User: The target is DamX from Salmonella enterica: MKSTEPAATPKATTAPTAAPKATASAAPVQTAKPAQASTTPVAGGGKSAGNVGALKSAPSSHYTLQLSSSSNYDNLNGWAKKENLKNYVVYETTRNGQPWYVLVTGVYASKEDAKRAVSTLPADVQAKNPWAKPLHQVQADLK

The starting minibinder is: SWEEFLREARALLREATEFWYENGPPNDEEEAAFEALQAAMLDGNEDEARRSYRRFRRIFERRRRRA

This is the structural model for those sequences.
């Protein structure tokens, strides 16, 4: 008689499941501050060139000409100076959470007036496909 | 070739600006794709420019189909 039984394997225990917890943030609360802010830095806007205020105050149904845009303000503003553009504006907006800069020129009562103005631009500027942009879109980008 | 690509891409960009003149301005997605293609062409990054071209063309073709 020769009998030896191999032993069975013990069972494993499963790991517990972690539950994610998400809580919606409360809305920001306005608080009155005591006067003690003697070194508060100015909340600065981004970079801009030209009369951005004229774009903000012009009728929203008017147009500008968008000439170019870039992630690099100095390249864009430098190009505008190199082309000797007379009445240009560079304004800041956001693309994908990052600063973006837009170069525009003029305020026109109609898209037809804006399109006629393209032929007055330097040839290198015309080659970049200027297009008439409604001011309400510019004004929305400025917010 | 790179020069043939640039010629084709410039034609598409011009077609887009003409379409916007007749049918209304781009939305944010279409405008951003246009701008990304232009930037990649200026940088001379051929792989990025070709990817950006396909993306912009798809967005613009969708816009035209809806017009």
């Amino acid at each position: 008689m020769k009998s030896t039984e191999p032993a069975a394997t013990p069972k494993a225990t499963t790991a517990p499941t972690a539950a994610p917890k998400a809580t919606a943030s409360a809305a920001p609360v306005q608080t009155a501050k005591p006067a003690q802010a003697s070194t508060t830095p100015v909340a600065g806007g981004g970079k801009s060139a030209g009369n951005v205020g004229a774009l903000k105050s012009a009728p929203s149904s008017h147009y500008t000409l968008q000439l170019s845009s870039s992630s690099n303000y100095d390249n864009l503003n430098g190009w505008a100076k190199k082309e000797n553009l007379k009445n240009y504006v560079v304004y800041e907006t956001t693309r994908n959470g990052q600063p973006w800069y837009v170069l525009v020129t003029g305020v026109y009562a109609s898209k037809e007036d804006a399109k006629r103005a393209v032929s007055t631009l330097p040839a290198d500027v015309q080659a970049k496909n200027p297009w008439a942009k409604p001011l309400h879109q510019v004004q929305a980008d400025l917010k | 070739s790179w020069e043939e690509f640039l010629r084709e891409a410039r034609a598409l960009l011009r077609e887009a600006t003409e379409f916007w003149y007749e049918n209304g301005p781009p939305n944010d997605e279409e405008e951003a794709a246009f701008e990304a293609l232009q930037a990649a062409m200026l940088d001379g990054n051929e792989d990025e420019a070709r990817r950006s071209y396909r993306r912009f063309r798809r967005i613009f073709e969708r816009r035209r189909r809806r017009a």

Advisor: Every structure here, and every gain, loss or lack of effect, is computed rather than measured.

User: What happens if the binder changes L to M at position 13, E to D at 31 and Q to F at 38?

Advisor: Predicted binding is far weaker, with no reliable placement on DamX. In the starting binder's second helix, E31 forms salt bridges with target R95 and K133, and Q38 hydrogen-bonds to the target's K128 backbone. Shorter D may not reach, and F's ring cannot make that bond.

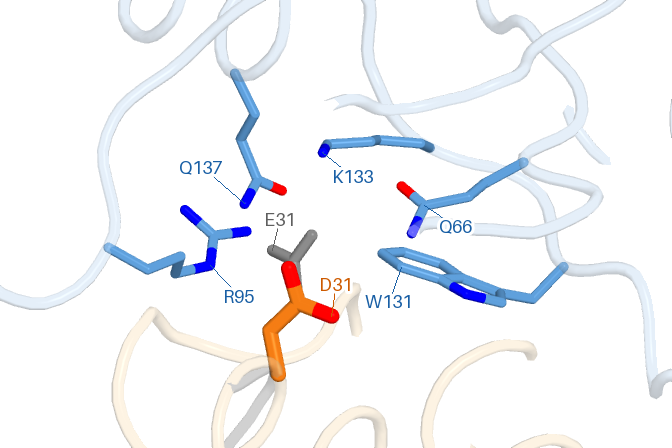
E to D at 31, overlaid on the earlier pose near target R95 and K133, with the old side chain gray, the new orange and the target's residues blue. Here and below, any dashes link polar atoms that lie close in one sampled model; a bond that most other predictions lack is treated as absent in the text.

User: What about R to Q at position 14, T to Q at 17 and E to Y at 35?

Advisor: Predicted affinity decreases sharply, and the binder's placement is uncertain. E35, on helix 2, hydrogen-bonds to target Q66 and W100 and pairs with R95. Bulky, neutral Y may disrupt that network, though the two helix 1 changes could contribute.

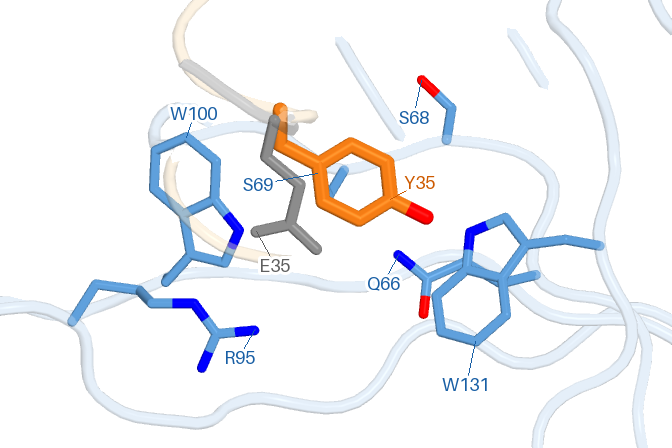
E to Y at 35, overlaid on the earlier pose near target Q66, R95 and W100.

User: And R to K at position 14, Y to E at 21, E to K at 31 and L to M at 42?

Advisor: These are predicted to be very harmful. Binder E21 gains a salt bridge to target K115, and M42 gains contacts. But K31 gives up the bridges to target R95 and K133, and a positive charge probably suits those neighbors poorly.

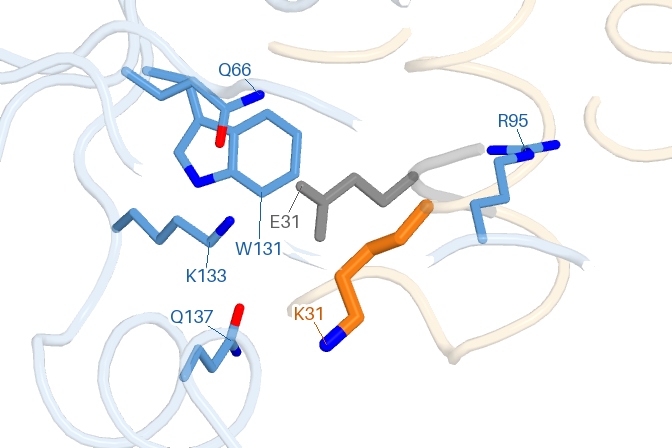
E to K at 31, with target R95, K133 and Q137.

User: Suppose we combine E to D at position 31, Q to F at 38 and L to M at 42?

Advisor: Predicted binding is much weaker, again without a dependable pose. This design shares D31 and F38 with the first, casting suspicion on that pair without separating them.

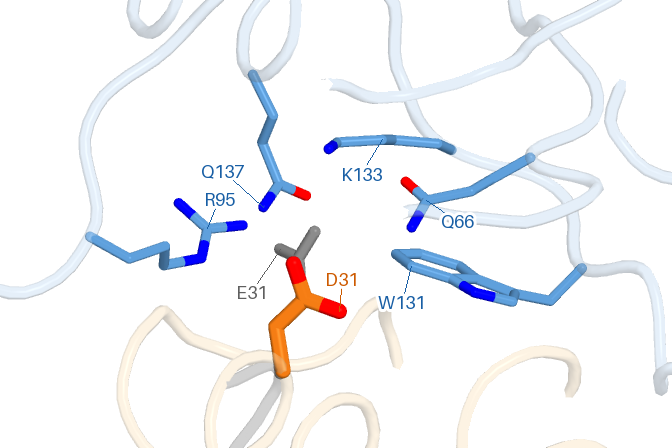
E to D at 31, overlaid on the earlier pose near target R95, W131 and K133.

User: How about Y to D at position 21, D to R at 28 and L to F at 42?

Advisor: Predicted affinity increases, making this the working design. On helix 1, D21 adds a salt bridge to target K115. On helix 2, R28 reaches target D141, where the old acid had no lasting contact. While L42 only grazes target K128, the larger F42 ring nestles against S68, N75, L76, W79 and K128. Any of the three may help.

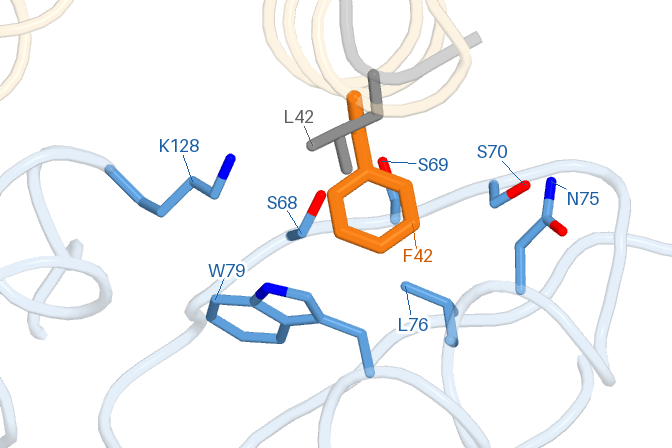
L to F at 42 near target L76, W79 and K128, with the old binder overlaid on the new pose.

User: What comes of T to V at position 17, A to E at 32, E to D at 35 and F to Q at 42?

Advisor: They are predicted to boost binding, and all enter the working design. Binder V17 touches target N129 as well as W131, and E32 lies against target R95. D35 keeps its bonds to Q66 and R95, so a shorter acid seems sufficient. Q42 trades the ring's broad contact for a hydrogen bond to K128. The contacts don't single out a cause.

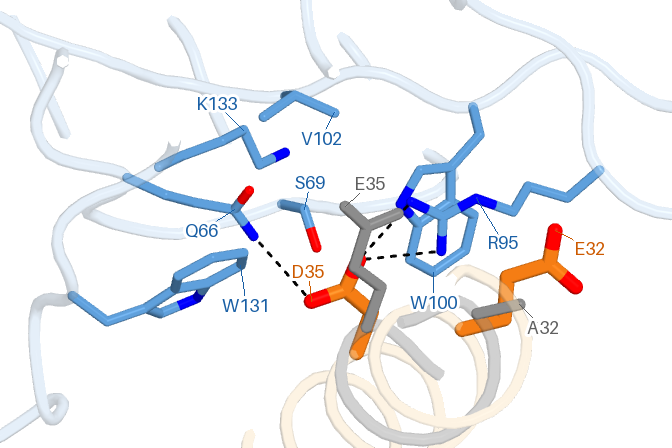
E to D at 35 and A to E at 32, with target Q66, R95 and W100.

User: And R to N at position 14, D to F at 35 and A to K at 39?

Advisor: Predicted affinity decreases steeply, leaving no trustworthy pose. F35 cannot replace the acid's bonds to target Q66 and R95, and a long K may crowd the spot where small A39 meets target W100.

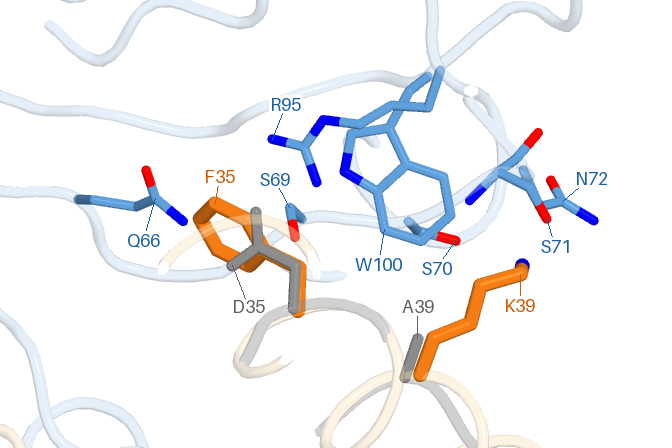
D to F at 35 and A to K at 39, overlaid on the earlier pose near target Q66, R95 and W100.

User: What about L to F at position 13, D to G at 21 and E to K at 32?

Advisor: Predicted binding is weaker. Binder F13 gains contact with target N129, but G21, lacking a side chain, keeps only the backbone hydrogen bond to K111 and loses the K115 salt bridge. K32 also puts a positive charge beside target R95, which may be unfavorable.

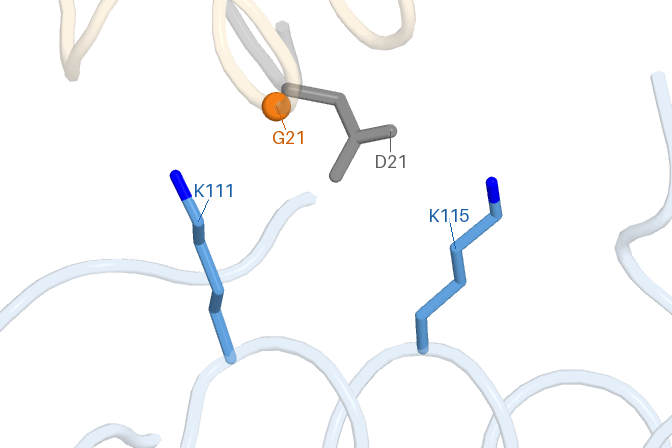
D to G at 21, with target K111 and K115.

User: Now V to F at position 17, R to N at 28, E to L at 32 and F to Y at 34?

Advisor: This set is predicted to diminish binding greatly. Binder positions 17, 32 and 34 keep their partners, but neutral N28 loses target D141, and E31 loses its bridge to target R95. Those lost charge pairs may explain the drop.

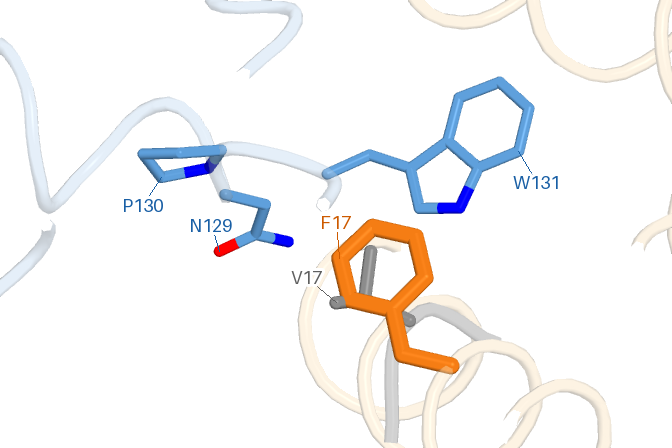
V to F at 17, with target N129, P130 and W131.

User: How do R to E at position 10, E to D at 32 and Q to K at 38 fare?

Advisor: They are predicted to be harmful. Binder D32 gains a salt bridge to target R95, while Q42 loses its hydrogen bond to target K128. K38 keeps the bond to that residue's backbone but brings two lysines together, possibly at a cost.

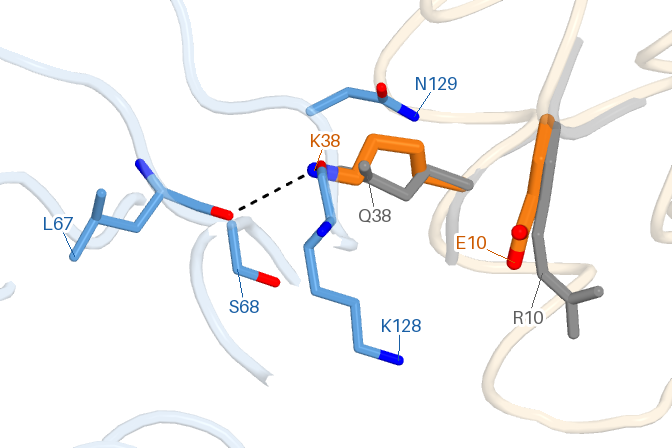
Q to K at 38 and R to E at 10, with target K128 and N129.

User: And A to G at position 39, Q to F at 42 and E to R at 46?

Advisor: Predicted binding is stronger, so these join the working design. F42 gives up the hydrogen bond to target K128 and again covers the patch around L76 and W79, whose nonpolar side chains plausibly suit a ring. G39 eases away from target W100, and R46, on helix 3, makes no lasting contact. Their separate effects are unknown.

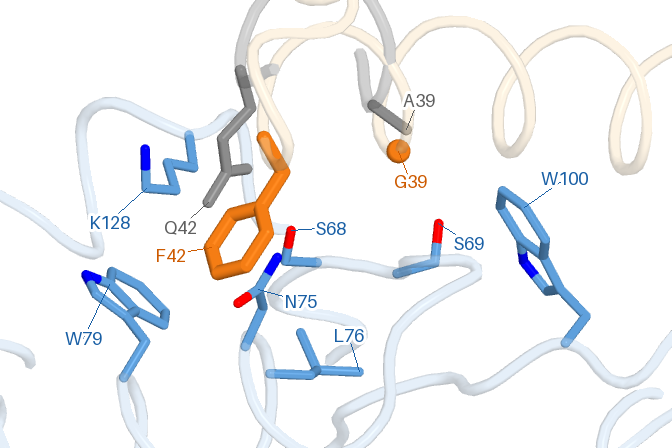
Q to F at 42 and A to G at 39, with target L76, W79, W100 and K128.

User: What of L to Q at position 13, D to W at 21 and P to L at 26?

Advisor: Predicted affinity decreases substantially. Binder W21 touches more of the target, including A114 and A132, but forfeits salt bridges to K111 and K115. Charge may matter more than bulk here, although replacing the rigid P26 could also unsettle the binder's loop.

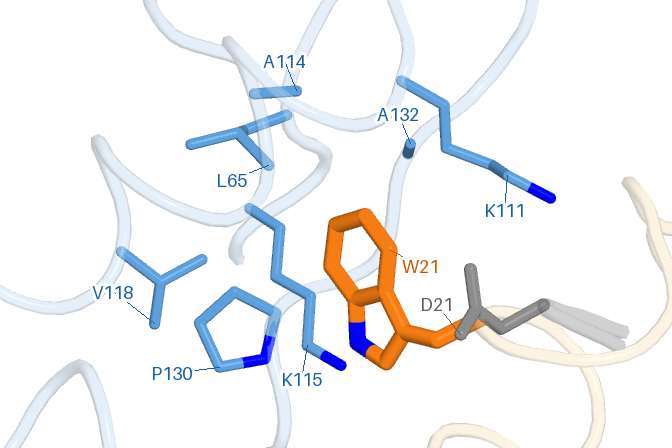
D to W at 21, with target K111, A114, K115 and A132.

User: Suppose we take L to V at position 13, R to Y at 28, D to K at 35 and D to R at 43?

Advisor: Predicted binding is far weaker, and no convincing complex emerges. K35 reverses the charge facing target R95, and Y28 cannot form a salt bridge with D141. R43 replaces an acid that hydrogen-bonds to target S70 and N75.

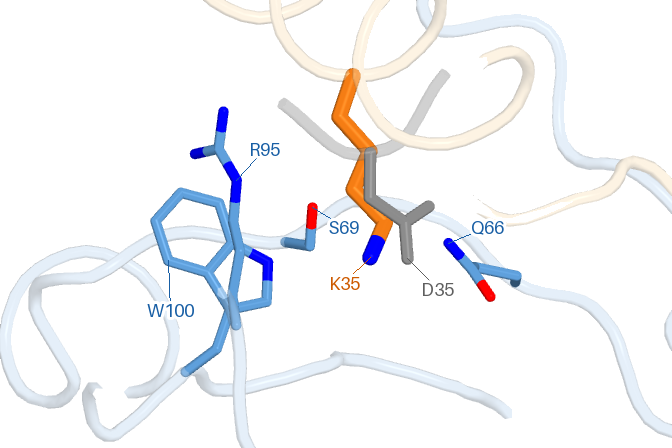
D to K at 35, overlaid on the earlier pose near target Q66, R95 and W100.

User: How about E to Q at position 32, D to N at 35 and F to Y at 42?

Advisor: The combination is predicted to be very harmful. Binder N35 keeps hydrogen bonds to target Q66 and S69 but loses the R95 salt bridge, suggesting that the charge itself matters. Q32 only brushes R95. Y42 bonds to the target's N75 backbone but loses S68, W79 and K128.

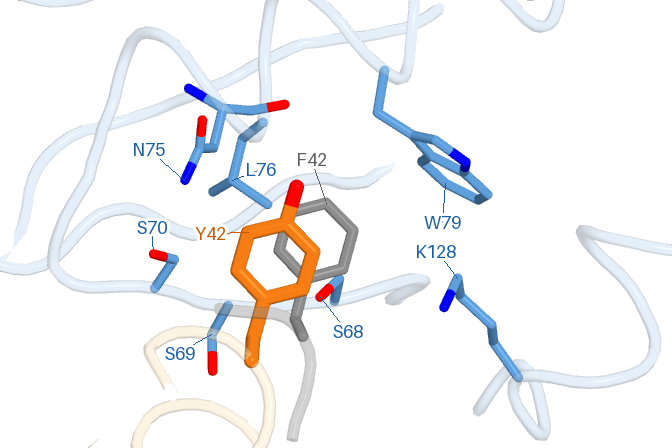
F to Y at 42, with target N75, L76, W79 and K128.

User: And A to G at position 9, W to F at 20 and N to D at 27?

Advisor: Predicted affinity is about the same, and the working design stays. Binder positions 9 and 27 have no lasting target contact. The smaller F20, on helix 1, loses touch with target W131, so that contact seems dispensable.

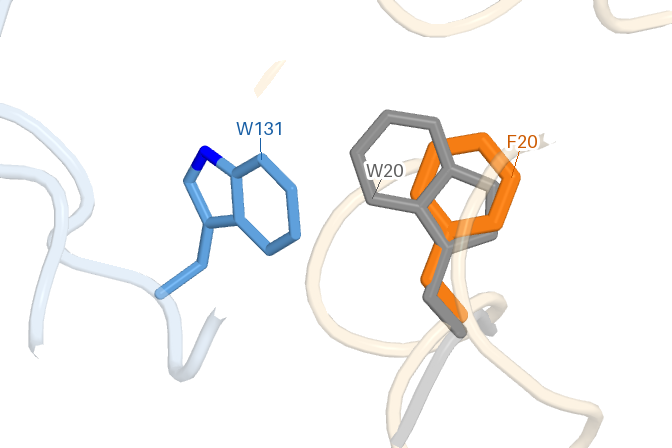
W to F at 20, with target W131.

User: What about R to K at position 10, L to I at 13, R to Q at 28 and E to D at 31?

Advisor: These are predicted to diminish binding. Binder I13 gains contact with target N129, but K10 loses a backbone hydrogen bond there, and Q28 loses target D141. D31, perhaps too short, loses K133 and Q137 while remaining near the like-charged D141.

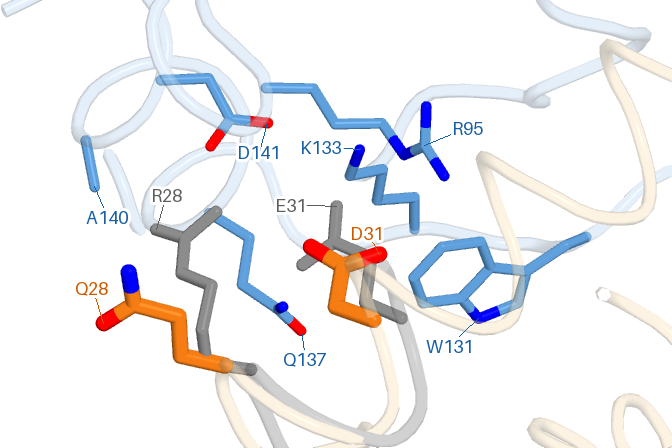
E to D at 31 and R to Q at 28, with target K133, Q137 and D141.

User: And P to W at position 25, E to R at 31 and F to H at 42?

Advisor: Predicted binding is much weaker. W25, in the binder's loop, gains several contacts, and R31 pairs with target D141. However, R31 now meets K133 as a like charge, D35 loses its bridge to target R95, and the more polar H42 loses K128. These losses may outweigh the gains.

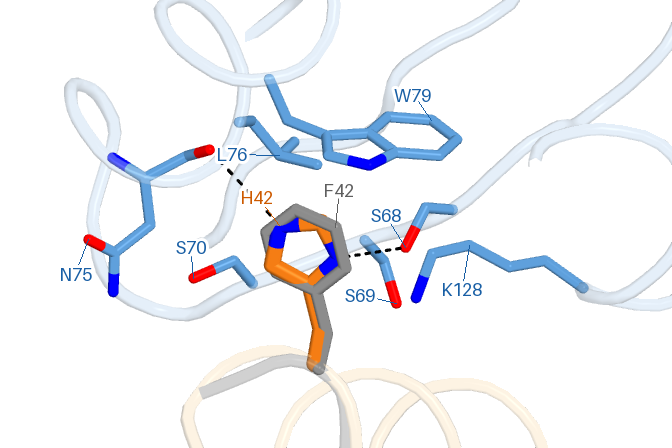
F to H at 42, with target S68, N75, W79 and K128.

User: Which design is best overall?

Advisor: It is the working design, which differs from the start by V17, D21, R28, E32, D35, G39, F42 and R46. Its predicted binding is far stronger, and its modelled interface is confident.

Its sequence is: SWEEFLREARALLREAVEFWDENGPPNREEEEAFDALQGAMFDGNRDEARRSYRRFRRIFERRRRRA

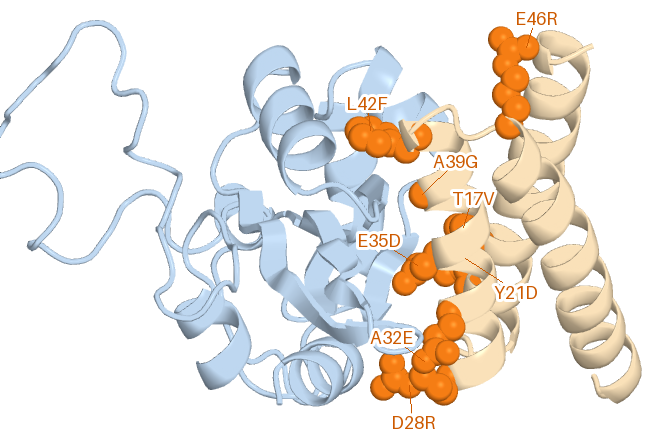
The final complex, with the target pale blue, the binder pale orange and side chains that differ from the start as orange spheres.

User: What does this target want from a binder?

Advisor: The predictions favor matched charges: an acid at binder position 35 for target R95 and Q66, E31 for K133 and Q137, D21 for K111 and K115, and R28 for D141. They favor F42 against the L76 and W79 patch, though Q also appears there in an improved design. Binder Q38 and D43 supply hydrogen bonds around target S69 and S70, while V17, P26 and F34 rest on target W131.

They disfavor losing the acid at 35, shortening or reversing E31, removing the charge at 21 or 28, and Y or H at 42. Extra contacts from bulky residues do not appear to compensate for lost salt bridges. Since the changes always come in groups, each preference for a single position is an inference.